Client: The site I want to cover is chemically mixed: greasy side chains sit among acidic and basic ones, so a binder has to bury oily surface while also giving the charges suitable partners. The target is a DUF2808 domain-containing protein from Leptolyngbyaceae, and the binder is a 69-residue minibinder made of two helices joined by a loop. Here are the sequences.

Target: MRRTALAGTIATLTVLSLPVITHSQGLTIFSGVPAEKQLSSRVDFGGNPSAFDRYRLRIDKKKMKLAAAQFVIDYPDYFDGKLDPKNVELYVNGKKVALQEVKWDEENFFIELFPQEPVPAGSSVEIMLSNVKNPRNNGMYYFNCRVLTPGDAPLLRDIGTWIIEIS
Starting binder: QEEDEEEEEELRDILREFEYIERMERAIERARERGEDPELVEENREYFRNRRERAEARLRRFLARRARQ

Modelled complex:
Amino acid sequence: MRRTALAGTIATLTVLSLPVITHSQGLTIFSGVPAEKQLSSRVDFGGNPSAFDRYRLRIDKKKMKLAAAQFVIDYPDYFDGKLDPKNVELYVNGKKVALQEVKWDEENFFIELFPQEPVPAGSSVEIMLSNVKNPRNNGMYYFNCRVLTPGDAPLLRDIGTWIIEIS
Amino acid sequence: QEEDEEEEEELRDILREFEYIERMERAIERARERGEDPELVEENREYFRNRRERAEARLRRFLARRARQ
């Protein structure tokens, strides 16, 4: 369990596997990411390999069950694109909010966002990564999101996974 | 000169990571004491244990590069 939750283990493969039976009850099983864990995203400029692009990573308000003092995004080690912490913006309910800090740890494949004020529970959230250089290879890249609740005993809580398709 | 400033910034980043990890380890212990879900507590312990290992490796590489100069 820890391996799956913590590593953002994106062993959920095979977007091209059409044999996956989708249920008529609206559950989609085209990827290994359970539907309740899949977060909405958009790639603004086509998702072309090695090209510069912009990722909009969204958290629907119903997924924001608790306030967030910090966002942590883990991405796969085969993502050889480039991110720039200066080009990270946070939108809460459609309005840009101030970030105290953005940290990008290239060696360990994560980005951390520290808003100046905790993001309230129930907020609609968009993290915008501008001027991203896409990875060289086509594929599905799974970006996992955790949030840290405010207070003096906070714990990281898994929110879900964005699927970024490069093709 | 410019290289010294870059090394000082890198060292400060490494030290800030250790400070953050220590704060989180204390927060996790407080969460355990308050009866938070033991599985969630253990997930967090593992997450920060892994981060500590990576921070230690980063520090070792930094020191090795500096010693080479």

What does the starting binder do at that site?

Consultant: Everything here is computed, not measured: the complexes are predicted structures, and effects on binding are judged from how those interfaces score. In the model, binder helix 1 brings E17 to the target's K103 as a salt bridge, and I28 and A31 to its L155. Helix 2 places L40, N44, Y47 and F48 around the target's L155 and L156, while R51, R54 and R61 face its acidic side, including E107 and E112. This design is the first parent.

Client: Both changes in the first candidate are on helix 2. How does E46R + R51F alter the way the binder recognises the target?

Consultant: Recognition is predicted to worsen greatly, and the parent stays. In the parent, E46 has no steady target contact, whereas R51 lies against the target's F110 and forms a salt bridge with its E112, despite having K103 nearby. With both substitutions, the model no longer settles on a placement. Phenylalanine carries no charge to pair with E112, which may be part of the reason, but the two changes aren't separated.

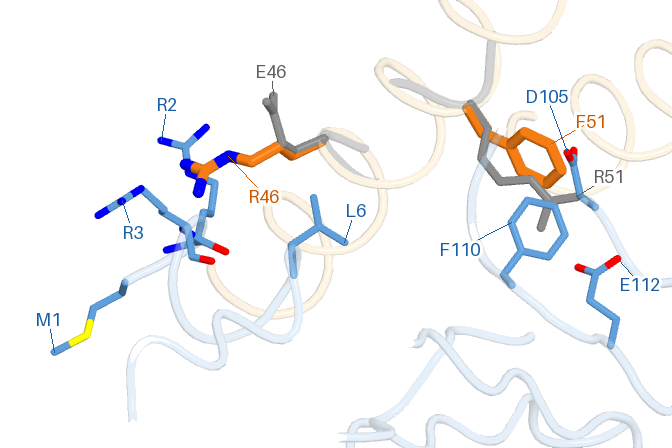
E46R + R51F laid onto the parent's pose, with the old side chains gray, the new ones orange and target residues including D105, F110 and E112 blue. Only one of the repeated predictions is pictured each time, with dashes for its possible hydrogen bonds; a bond that most other predictions lack is treated as absent in the text.

Client: I'm tempted to drop A27V + I28R, on helix 1, from the panel. Would that mean missing a better binder?

Consultant: No, drop it; predicted binding declines. V27 still touches the target's A153 and P154, as A27 did, but R28 hardly meets L155, where I28 sat snugly. The pose also moves, costing the binder R34's salt bridge with the target's D152 and E36's contacts with L155 and R157. A charged side chain is probably a poor replacement for an oily one beside a leucine, though the pair can't assign blame.

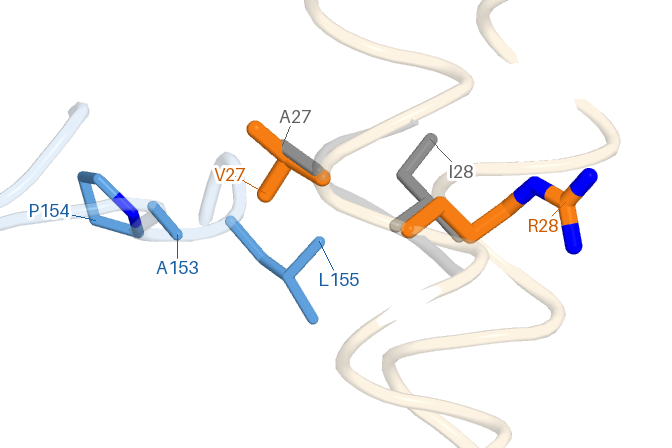
A27V + I28R beside target residues A153, P154 and L155, with the old binder laid onto the new pose.

Client: If you have time, could you check for me whether L40F + Y47F, on helix 2, gives the target a stronger partner than the parent?

Consultant: No, a much weaker one by prediction. L40 rests on the target's L155 and R157, and Y47 on its R146 and L156. Once both are phenylalanine, no dependable placement emerges. F40 is bulkier and F47 lacks tyrosine's hydroxyl; either could matter, and this candidate can't say which.

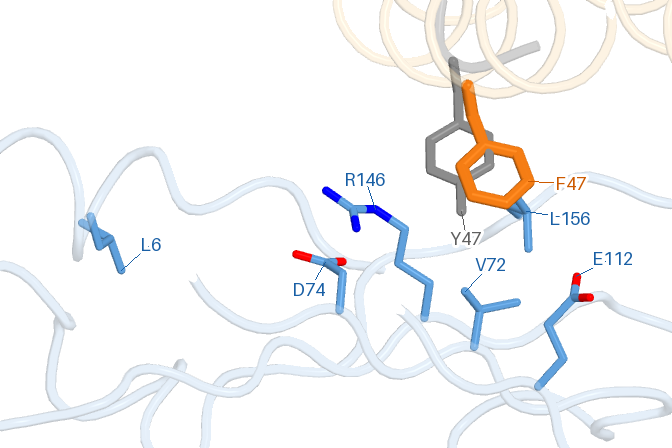
Y47F, from the L40F + Y47F candidate, near target residues V72, D74, R146 and L156.

Client: Could you possibly give me your verdict on N44S + R54Y, also on helix 2: a help, a hindrance, or neither for binding the target?

Consultant: A severe hindrance, according to the prediction. In the parent, N44 lies against the target's L155 and L156 and hydrogen-bonds to the backbone of L156, while R54 contacts N108 and hydrogen-bonds to it. The double variant has no reliable pose. Serine is shorter than asparagine and tyrosine has no positive charge, so either change could plausibly weaken the fit.

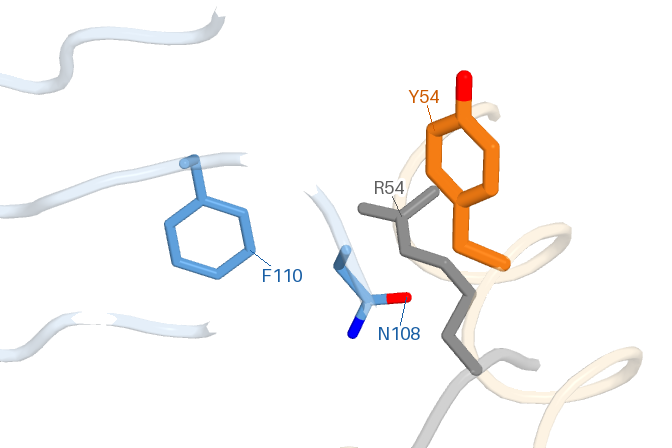
R54Y, from the N44S + R54Y candidate, near target residues N108 and F110.

Client: Would you keep the Y47H variant or drop it? It changes one helix 2 residue.

Consultant: Drop it; binding is predicted to suffer. H47 gains a hydrogen bond to the target's R146 and still touches L156, so the loss isn't for want of contacts. Histidine's ring is smaller and more polar than tyrosine's, and it probably covers the greasy part of this spot less well. Being a single substitution, this one does isolate position 47.

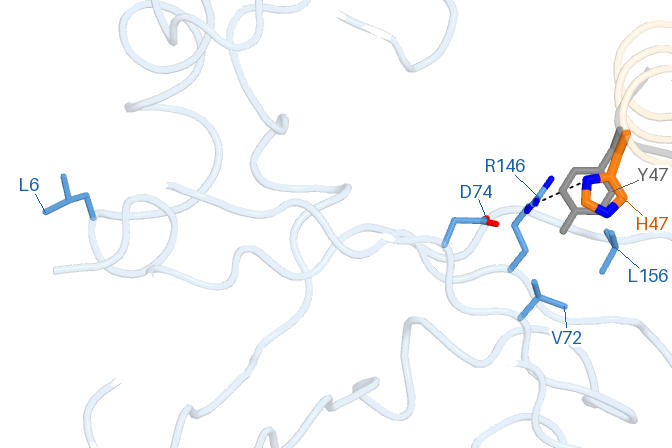
Y47H near target residues V72, D74, R146 and L156.

Client: How does I28L + R61H, with one change on each helix, alter the way the binder recognises the target?

Consultant: Recognition worsens in the prediction. L28 only grazes the target's L155, which I28 held more closely, and H61 loses the salt bridge that R61 makes with E107. A27 also gives up its contact with A153. Leucine is as oily as isoleucine, so shape may matter at position 28, but the loss of R61's charge is an equally good suspect.

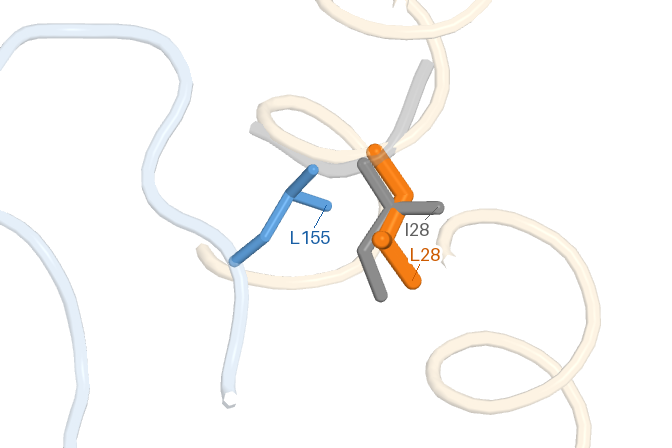
I28L, from the I28L + R61H candidate, beside target residue L155.

Client: I'm tempted to drop L40N + N44L, on helix 2, from the panel. Would that mean missing a better binder?

Consultant: No, drop it; predicted binding falls sharply. The parent has oily L40 against the target's L155 and R157, and polar N44 hydrogen-bonding to the backbone of L156. This candidate reverses the two characters, and the model finds no trustworthy placement. Presumably the oily and polar roles aren't interchangeable here, although neither change was tried alone.

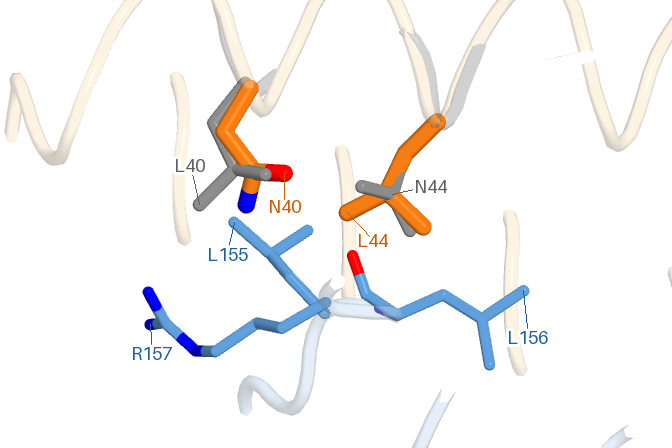
L40N + N44L laid onto the parent's pose, near target residues L155, L156 and R157.

Client: If you have time, could you check for me whether R58H, further along helix 2, gives the target a stronger partner than the parent?

Consultant: Yes, a stronger partner by prediction, so R58H is carried into the new parent. R58 hardly meets the target's E107, while H58 lies against it. Nearby, E17 now touches F110 and R54 hydrogen-bonds to the backbone of N108. There are costs: A27 loses P154, R30 its hydrogen bond to the backbone of D152, and E36 its salt bridge with R157. The more compact histidine may simply sit closer to this part of the target.

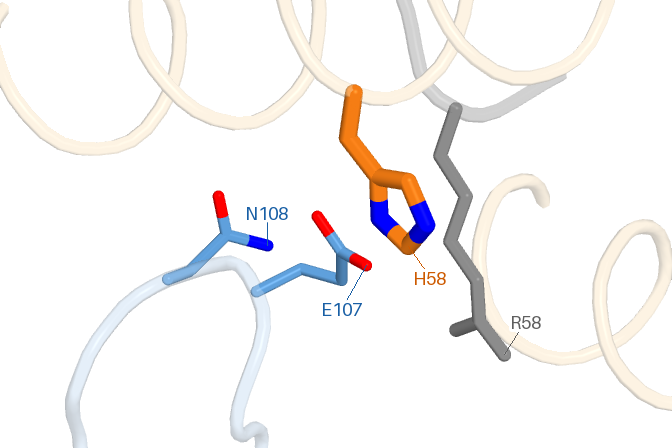
R58H near target residues E107 and N108.

Client: Could you possibly give me your verdict on R30Y + R51N, one change per helix: a help, a hindrance, or neither for binding the target?

Consultant: A serious hindrance, on prediction. R30 now only brushes the target's A153, but R51 still contacts F110 and pairs with E112. The variant yields no dependable pose. Asparagine is shorter and uncharged, so it can't replace that salt bridge, which is a likely factor, though Y30 may contribute.

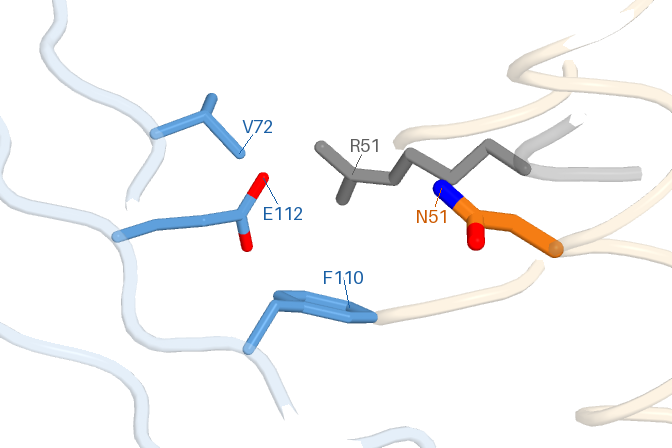
R51N, from the R30Y + R51N candidate, near target residues V72, F110 and E112.

Client: Would you keep the A55N + L59Y variant or drop it? Both sit on helix 2.

Consultant: Keep it; binding is predicted to improve, and both substitutions join R58H in the parent. A55 scarcely reaches the target's N108, whereas N55 hydrogen-bonds to it. Position 59 has no steady target contact before or after. The new hydrogen bond makes N55 the likelier source of the gain, but L59Y wasn't tested separately.

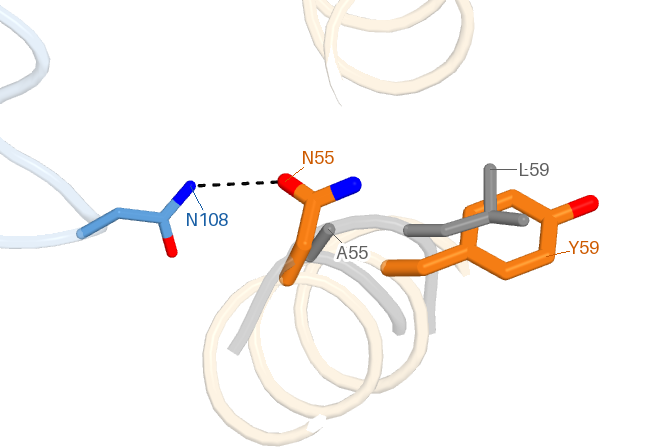
A55N + L59Y near target residue N108.

Client: How does E17Q + N44H, with one change on each helix, alter the way the binder recognises the target?

Consultant: Recognition worsens badly in the prediction. E17 forms a salt bridge with the target's K103 and touches F110, even with D105's like charge close by; N44 keeps its contacts with L155 and L156. With Q17 and H44 together, the pose is lost. Glutamine has no charge to offer K103, and histidine is bulkier than asparagine, so both changes are plausible causes.

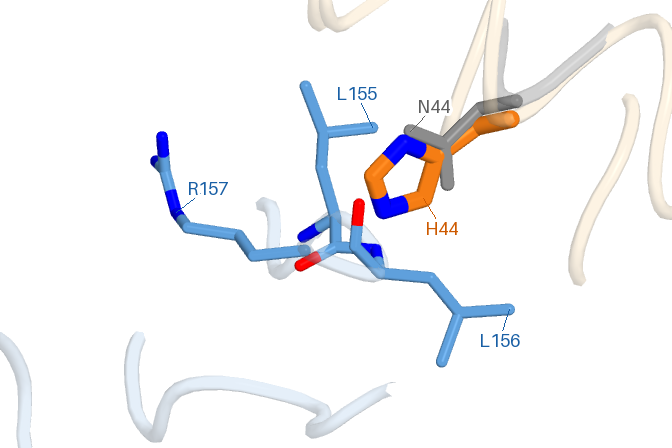
N44H, from the E17Q + N44H candidate, laid onto the parent's pose near target residues L155, L156 and R157.

Client: I'm tempted to drop E7L + A27I, both on helix 1, from the panel. Would that mean missing a better binder?

Consultant: Yes, keep it; the prediction has it binding better, and both substitutions enter the parent. The contacts don't readily explain why. L7 has no steady target contact, as with E7, and I27 only skims P154 and L155. The pose shifts, so that I28, A31 and E36 all leave L155, while R61 gains a hydrogen bond to the backbone of E107.

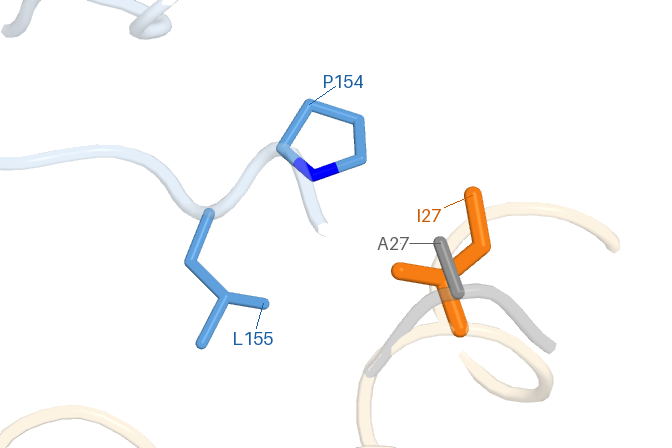
A27I, from the E7L + A27I candidate, near target residues P154 and L155.

Client: If you have time, could you check for me whether R30K + R66V, one change per helix, gives the target a stronger partner than the parent?

Consultant: No, an equivalent one as far as the prediction can tell, so the parent stays. Neither position has a steady target contact before or after, which fits the lack of effect. A31 regains its contact with the target's L155, without a visible benefit.

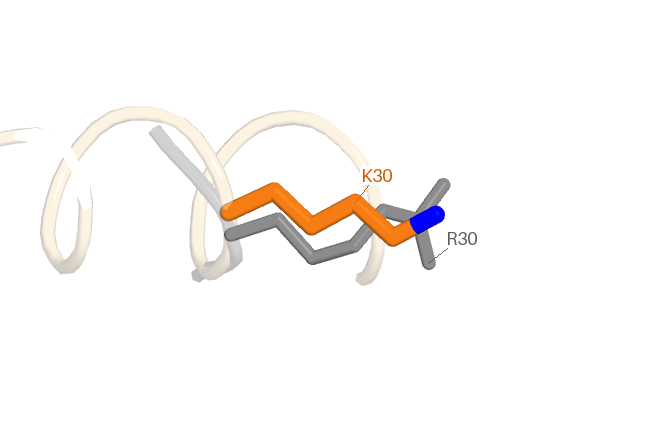
R30K, from the R30K + R66V candidate, with no target residue close enough to be drawn.

Client: Could you possibly give me your verdict on Y47M, alone on helix 2: a help, a hindrance, or neither for binding the target?

Consultant: A major hindrance, in the model's view. In the current parent, Y47 hydrogen-bonds to the target's D74 and also lies against D74, R146 and L156. M47 keeps R146 and L156 but loses D74. The pose moves too, breaking R54's salt bridge with D74 and R61's hydrogen bond to the backbone of E107. Methionine is oily but has no hydroxyl, so grease alone seems insufficient here.

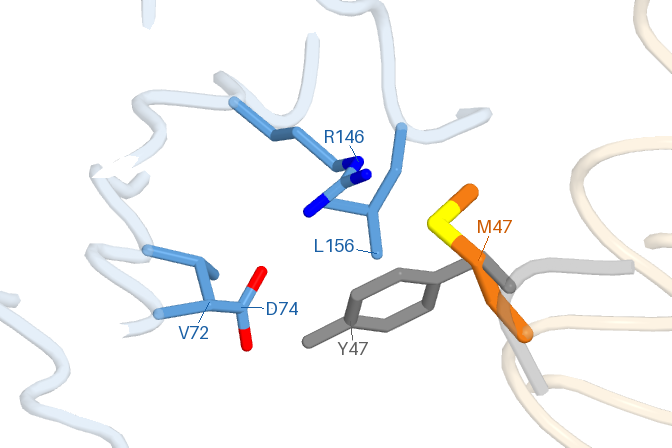
Y47M near target residues V72, D74, R146 and L156.

Client: Would you keep the L40E + H58K variant or drop it? Both changes are on helix 2.

Consultant: Drop it; binding is predicted to suffer, even though salt bridges are gained. E40 still touches the target's L155 and R157 and now pairs with R157; K58 stays against E107 and pairs with D105. However, the pose shifts and R61 loses its hydrogen bond to the backbone of E107. Putting a charge against L155 may cost more than the new pairing returns, but the two changes aren't separated.

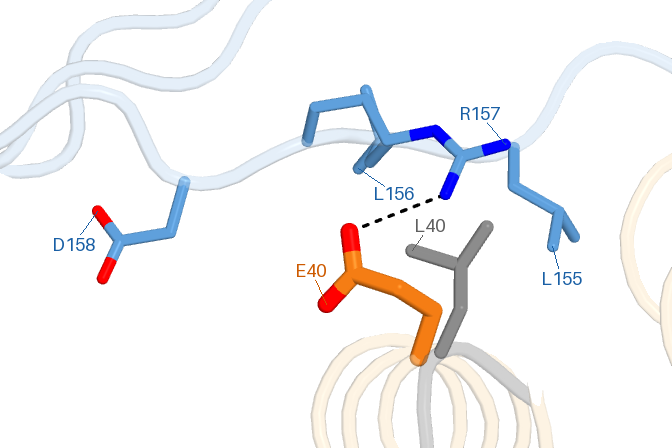
L40E, from the L40E + H58K candidate, near target residues L155, L156, R157 and D158.

Client: How does R30K alone, on helix 1, alter the way the binder recognises the target?

Consultant: Recognition is essentially unchanged in the prediction, and the parent stays. Neither R30 nor K30 has a steady target contact, and both are positively charged. The pose shifts a little differently, with N55's backbone forming a hydrogen bond to the target's N108, but this brings no clear gain.

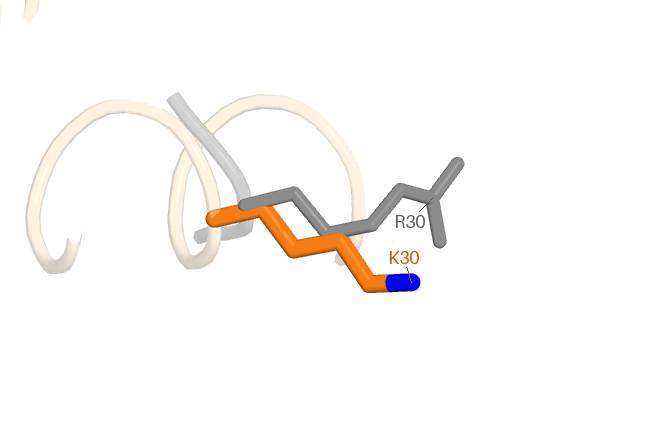
R30K as a single substitution, with no target residue close enough to be drawn.

Client: Which design finishes as the best, then?

Consultant: The parent carrying E7L, A27I, A55N, R58H and L59Y. It is predicted to bind far better than the starting design, though whether it really binds is unknown.

Final binder: QEEDEELEEELRDILREFEYIERMERIIERARERGEDPELVEENREYFRNRRERNEAHYRRFLARRARQ

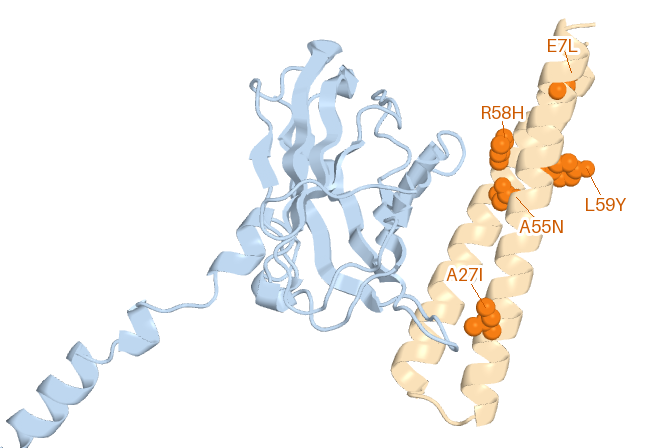
The whole final complex, with the target pale blue, the binder pale orange and the side chains that differ from the start shown as orange spheres.

Client: What does this target want from a binder?

Consultant: The predictions favor a helix 2 that carries most of the interface. Position 47 has the clearest lesson: keep tyrosine, which combines an aromatic face with a hydroxyl. Histidine and methionine each lose alone, and phenylalanine loses alongside L40F. Position 40 appears to want leucine against the target's L155 and R157, and position 44 asparagine, for the backbone of L156. Every replacement at either site does worse, but always in a pair.

For the charges, the predictions favor arginine at 51 facing the target's E112, arginine at 54 near D74 and N108, arginine at 61 for E107, and glutamate at 17 for K103. These too were changed only in pairs, so the support is suggestive. Histidine at 58 is backed by a single substitution, and asparagine at 55 by a pair. F48 touches L156 but was never varied.

Avoid trading the oily contact at 40 for charge, or the arginine at 51 for an uncharged side chain. Position 30 has no steady contact in the final design and accepts lysine, so it offers little leverage. At 27, isoleucine arrived in a winning pair and valine in a losing one, which leaves that preference open.